# Editing a minibinder against the toxin RelE

How can a small helical protein grip a surface that is both positively charged and greasy? The target is the addiction module toxin RelE from Bacteria candidate phyla, possibly a single domain of it. Its binding site mixes long lysine and arginine side chains with aromatic rings, so a binder faces a choice between charge pairing and nonpolar contact at many positions.

All structures and binding effects here come from prediction, not measurement.

Target sequence: MKEKKFTIRFSNKAYHSFKRILQEWQHRVEEAISSLAQSPFYGKKMWGKFQAKRHLRVWPYRIIYEVKEKENLIYILNIAQRRSIGYKCFF

Starting binder: EGPDENSPEWKAMMKEYEKQDAILDAKHDAEAKKRGIEGDFEKEQRLEAILEKDFDAVMEKKFGNQ

The 66-residue binder lays two helices against the site. Edits always refer to the binder, and each variant is made from and compared with the parent, the best design so far.

## D21Y+Q45T+G64V

D21Y+Q45T+G64V is expected to be a weaker binder than the parent. In helix 1, D21 forms salt bridges with target R57 and R62. Tyrosine lies against both and hydrogen bonds to R57, but offers no charge. In helix 2, T45 loses glutamine's hydrogen bonds to the target backbone, while V64 in the tail only grazes target G48. Either polar loss could matter.

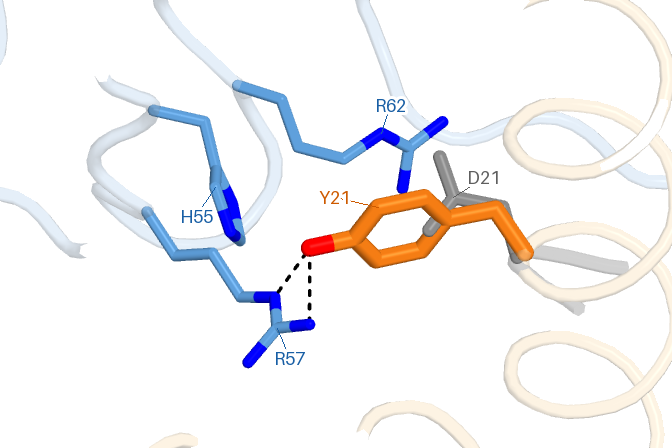
D21Y beside target H55, R57 and R62, with the old side chain gray, the new one orange and target residues blue. These views use one predicted model apiece and draw its polar contacts as dashes; some don't hold up in repeat predictions, and the text doesn't count them.

## Q45V+E52W+F63E

Q45V+E52W+F63E is expected to bind far more weakly. Its placement is too uncertain to read new contacts from. The edits remove Q45's hydrogen-bonding amide, E52's salt bridges with target K44 and R57, and F63's ring against target W47, all on helix 2.

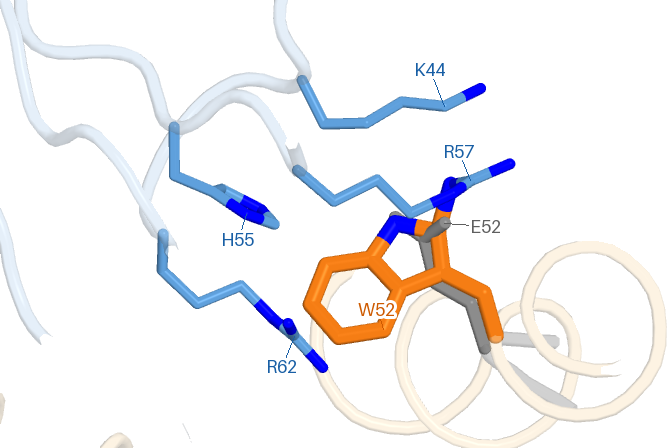
E52W with target K44, H55, R57 and R62.

## D21W+D25Y+F41W

The prediction for D21W+D25Y+F41W is weaker binding. Both new helix 1 rings find surface, W21 along target R62 and A80 to R82, and Y25 against R82. However, the aspartates' salt bridges to the target arginines vanish, and W41 loses phenylalanine's contacts with target R28 and V58. Added bulk seems a poor exchange for charge here.

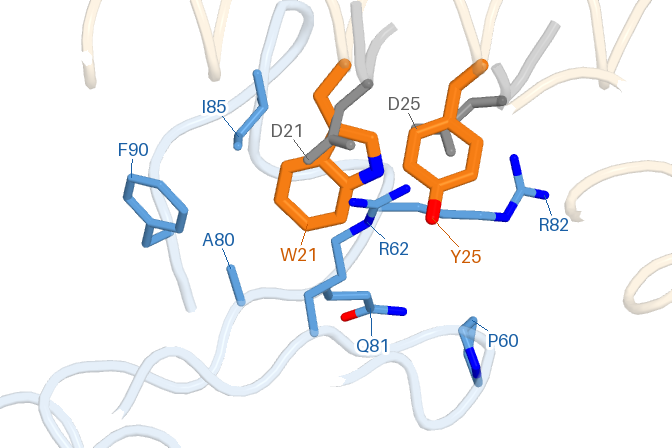
D21W+D25Y near target R62, A80, Q81 and R82.

## F41Y+E44N+F55H

With F41Y+E44N+F55H, expected binding is about unchanged, and the parent stays. Y41 still rests against target W25, R28 and W59, and N44 keeps glutamate's contact with W59. H55 of the binder trades packing against target W47 and R57 for a hydrogen bond to R57. These helix 2 edits may be individually mild or may offset each other.

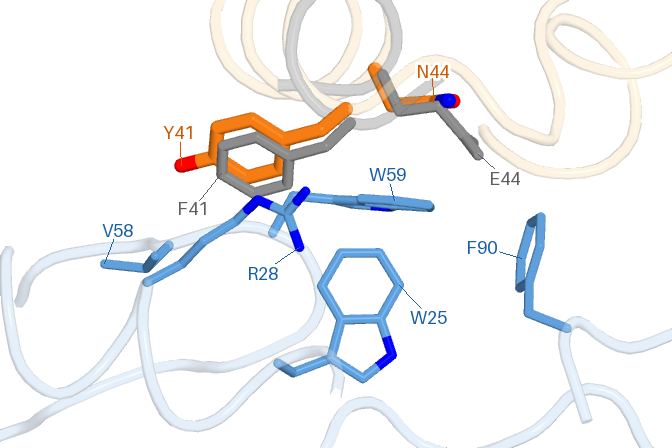
F41Y+E44N among target W25, R28, V58 and W59.

## D21E+H28V+E44W

D21E+H28V+E44W is expected to bind about as well as the parent, and is not kept. The longer E21 retains the salt bridges to target R57 and R62 and also reaches R82. W44 spreads across target W59, I85 and F90, but V28 gives up histidine's hydrogen bond and packing with W59. Gains and losses plausibly cancel.

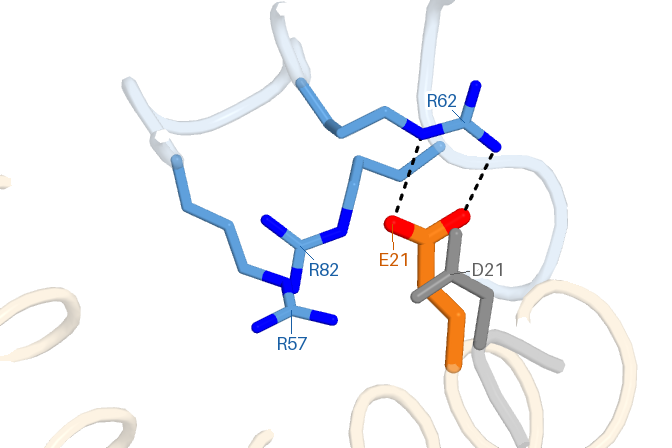
D21E with target R57, R62 and R82.

## D56E+M59R+Q66E

A weaker binder is expected from D56E+M59R+Q66E. Although E56 keeps its charge, it loses the salt bridge to target K44 and hydrogen bonds to target H55 instead. R59 still touches target W47 and bonds to the K45 backbone, but brings positive charge to an already basic patch, a possible cost. The terminal E66 scarcely meets the target.

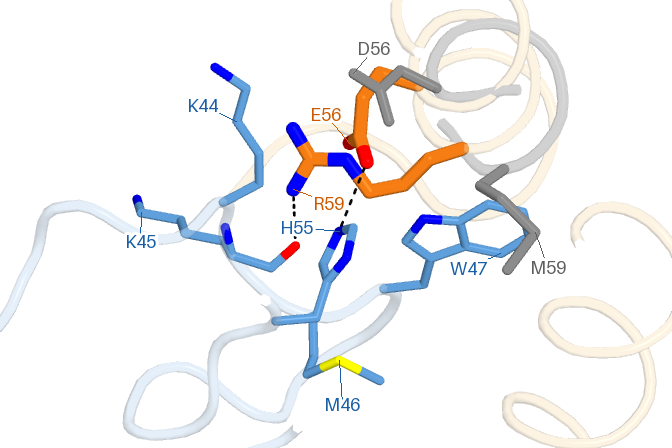
D56E+M59R near target K44, K45, W47 and H55.

## D4S+M59R+G64A

For D4S+M59R+G64A, expected binding is much weaker, with no reliable model of the complex. Serine removes the N-terminal loop's salt bridge to target K53, arginine again replaces the methionine against target W47, and alanine restricts a flexible tail position. Their separate effects are unknown.

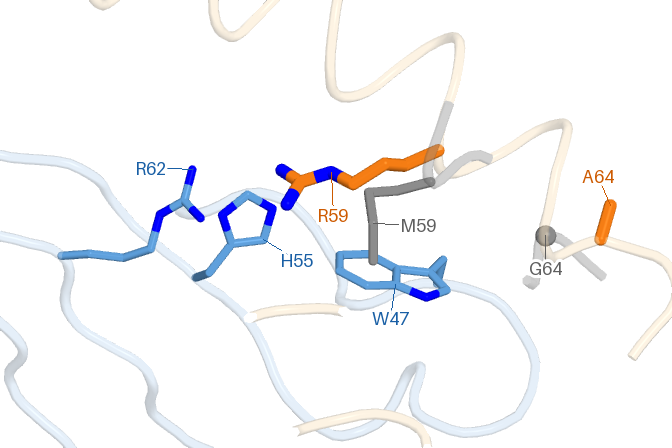
M59R+G64A with target W47, H55 and R62.

## Y17F+Q45E+E48D

Y17F+Q45E+E48D is expected to be a stronger binder and becomes the parent. Without its hydroxyl, the helix 1 ring loses a hydrogen bond to target H55, but keeps its packing against M46, W47 and H55 and adds R62 and I64. A purely nonpolar ring may suit this hollow better.

On helix 2, the shorter D48 keeps the salt bridge to target R57. E45 makes no lasting contact, though its charge may complement the basic surface. Other pairings shift too, with binder D25 reaching target R57 and binder E52 reaching R62. No single edit can take the credit.

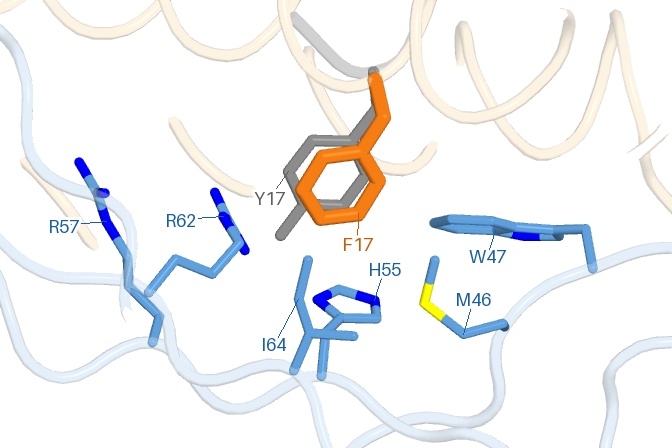
Y17F among target M46, W47, H55, R62 and I64.

## E5R+D29N+E52P

E5R+D29N+E52P is expected to be a much weaker binder. R5 loses a salt bridge to target K53 and sits near the like charge of target K13. Neutral N29 lets go of target R82. P52 abandons the salt bridges to target K44 and R62, and proline, lacking a backbone NH, probably disturbs helix 2 as well.

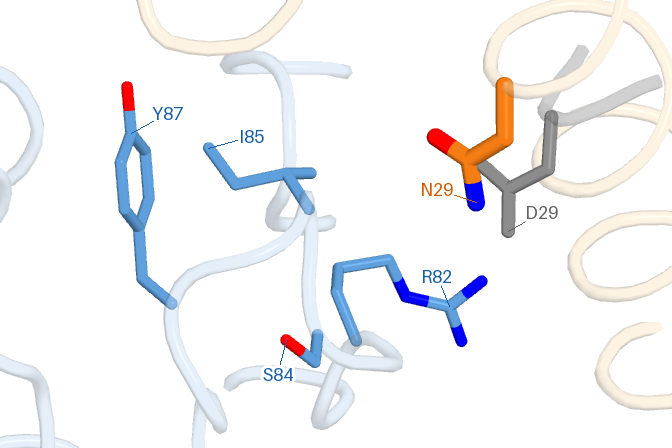
D29N near target R82, S84 and I85.

## W10Q+D21E+H28L

Expected binding falls sharply with W10Q+D21E+H28L, and the binder's position cannot be trusted. In the parent, W10 nestles against target M46, F50 and K53, a broad contact that small, polar glutamine is unlikely to reproduce. D21E appeared earlier in a neutral variant, so W10Q is a reasonable suspect, though replacing H28 against target W59 may contribute.

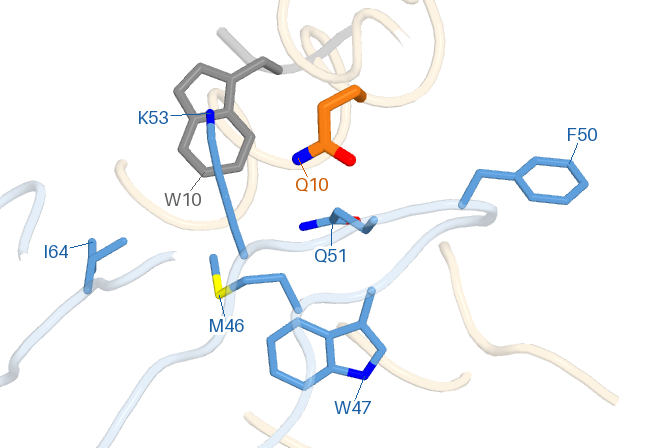
W10Q with target M46, F50, K53 and I64.

## H28P+D48E+E52P

H28P+D48E+E52P should bind far more weakly, according to the prediction. Restored E48 contacts target R57 and W59 just as aspartate does. The prolines, one in each helix, lose H28's contact with target W59 and E52's salt bridges. The whole binder shifts, consistent with distorted helices.

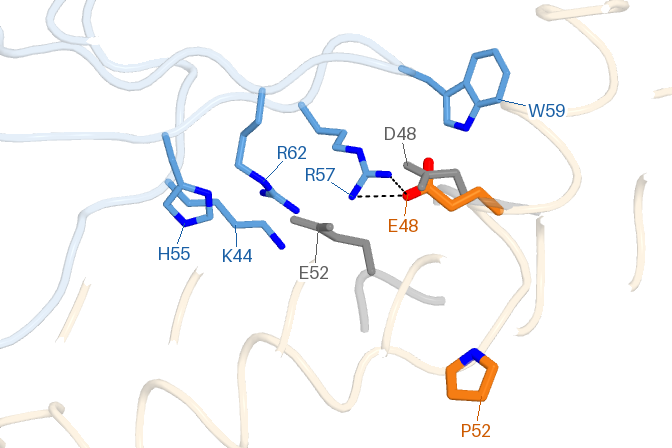
D48E+E52P near target K44, R57, W59 and R62.

## D21E+D25K+K27R

D21E+D25K+K27R is expected to be a weaker binder. E21 pairs with target R62 and R82, and R27 stays out of the interface, like the lysine before it. K25 lies along target R82, R83 and S84, but loses aspartate's salt bridges to R57 and R82. Reversing the charge beside these arginines is the likeliest cost.

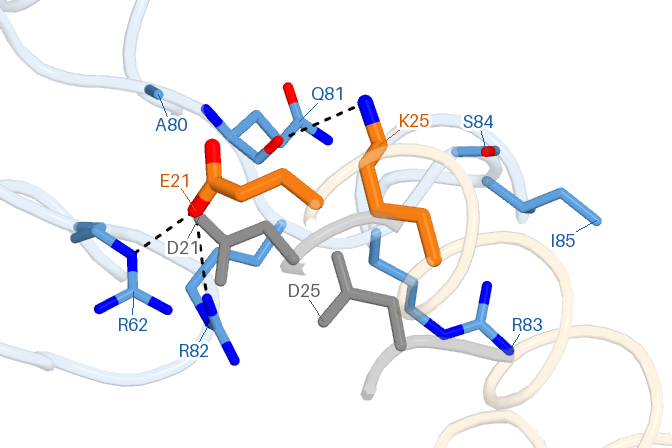
D25K+D21E beside target R62, R82, R83 and S84.

## E52Q+D56R+E60Y

A far weaker binder is the expectation for E52Q+D56R+E60Y. Q52 hydrogen bonds to target R62, R56 lies against target W47 and H55, and Y60 swaps a hydrogen bond to W47 for packing. All remain in contact, yet the salt bridges from positions 52 and 56 are gone. Helix 2 probably needs negative charge opposite target K44.

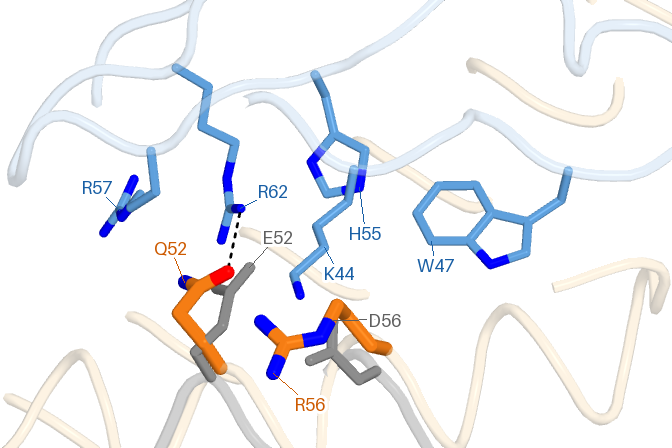
E52Q+D56R with target K44, W47, H55 and R62.

## D29L+D48Q+D56N

D29L+D48Q+D56N is also expected to bind much more weakly. Q48 still touches target W59 and N56 still touches target K44, but amides cannot replace the salt bridges to R57 and K44. L29 leaves target R82 and only brushes S84. The combined loss of negative charge may explain the drop.

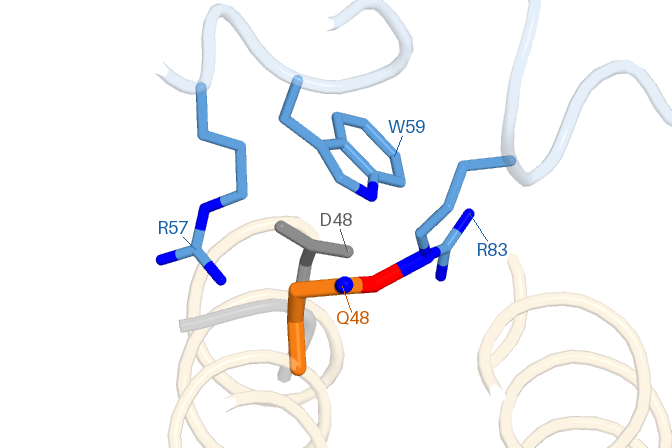
D48Q with target R57, W59 and R83.

## D29M+E60L+Q66G

With D29M+E60L+Q66G, the design is expected to be a stronger binder, and this variant becomes the parent. M29 gives up the salt bridge to target R82 and settles against S84, while binder D21 and L24 take up contact with R82. L60 replaces a hydrogen bond to target W47 with nonpolar packing, which suits an indole ring. G66, like glutamine, has no lasting contact.

Not every acid is needed, then. Flexible methionine may fit where asparagine and leucine make only glancing contact, but the edits are not tested separately.

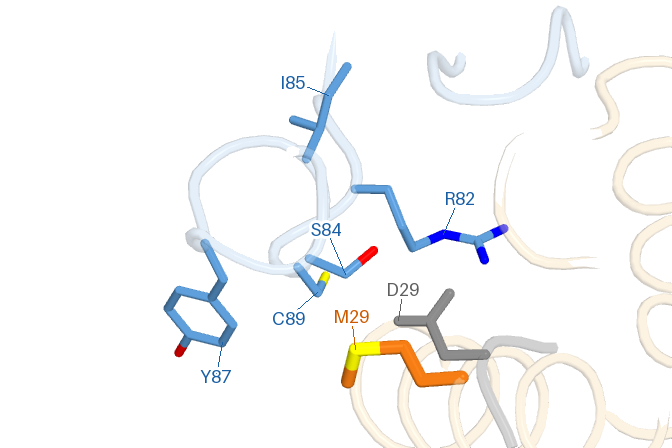
D29M near target R82, S84, I85 and Y87.

## M13Y+E52Y+F63W

M13Y+E52Y+F63W is expected to be a far weaker binder. Y13 keeps methionine's neighbors and adds a hydrogen bond to the backbone of target W47. Y52 touches target K44, W47, H55 and R57, but forfeits the salt bridges to K44 and R62. W63 stays against W47 while losing the backbone hydrogen bond to target G48. Again, broader contact does not seem to repay lost charge pairing.

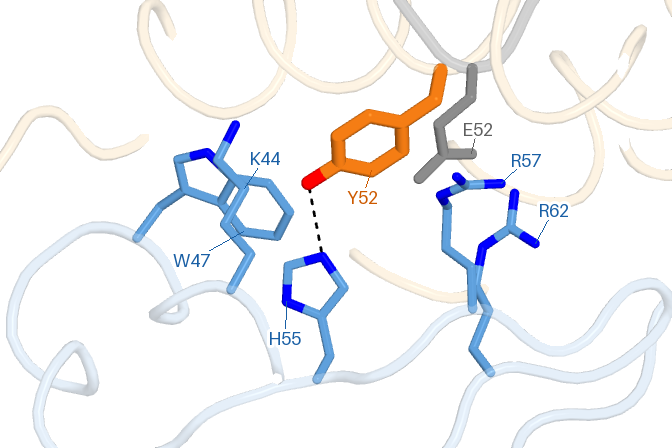
E52Y among target K44, W47, H55, R57 and R62.

## D25S+L60F+N65F

Much weaker binding is expected for D25S+L60F+N65F. S25 hydrogen bonds to target R82, but loses aspartate's salt bridge there and its hydrogen bonds to S84. F60 makes only slight contact with target W47, suggesting that leucine fits better. F65 in the tail remains as marginal as asparagine.

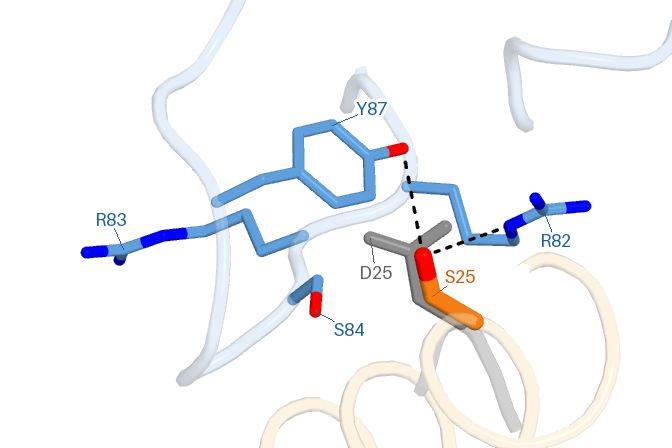
D25S beside target R82, R83 and S84.

## F17M+F55M+N65Y

F17M+F55M+N65Y is expected to be a weaker binder. M17 retains target W47, R62 and I64 but loses M46. M55 keeps phenylalanine's partners, target W47 and R62, and Y65 hardly engages. These small contact changes explain little, though flexible chains may fill the space less snugly than flat rings.

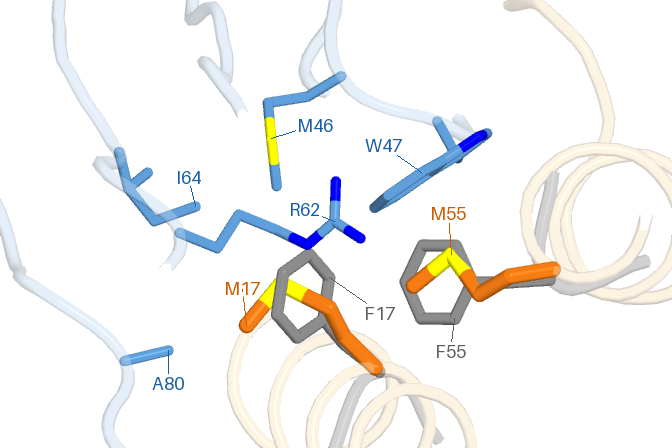
F17M+F55M with target M46, W47, R62 and I64.

## The resulting design

The best design carries Y17F+Q45E+E48D and D29M+E60L+Q66G. It is expected to be a far stronger binder than the start, and its interface is confidently modelled.

Final binder: EGPDENSPEWKAMMKEFEKQDAILDAKHMAEAKKRGIEGDFEKEERLDAILEKDFDAVMLKKFGNG

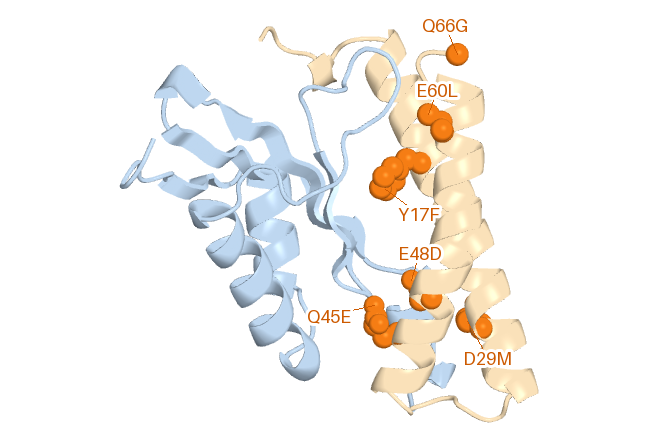
The final complex, with the target pale blue, the binder pale orange and side chains that differ from the start as orange spheres.

## What this target wants

The predictions favor a nonpolar cluster around target M46, W47, F50 and I64, supplied by binder W10, M13, M14, F17, F55, M59, L60 and F63. Phenylalanine at 17 and leucine at 60 each arrive in an improved variant. Binder F41 covers a second patch at target W25, R28 and W59, where tyrosine also appears tolerable.

They also favor acids facing the target's basic residues. Binder D21 and D25 meet target R82, with D21 also reaching R62. Binder E45 and D48 meet target R57 in the final model, while binder E52 and D56 meet target K44. In the N-terminal region, binder D4 and E9 pair with target K53 and K49. Every variant replacing E52 is predicted to be far weaker, and every one replacing D25 or D56 loses ground, although other edits always accompany these. Position 29 can do without its acid when methionine lies against target S84.

The predictions argue against prolines within the helices, new positive charges facing the site, and trading the central salt bridges for aromatic bulk. Larger side chains in the C-terminal tail show no sign of helping.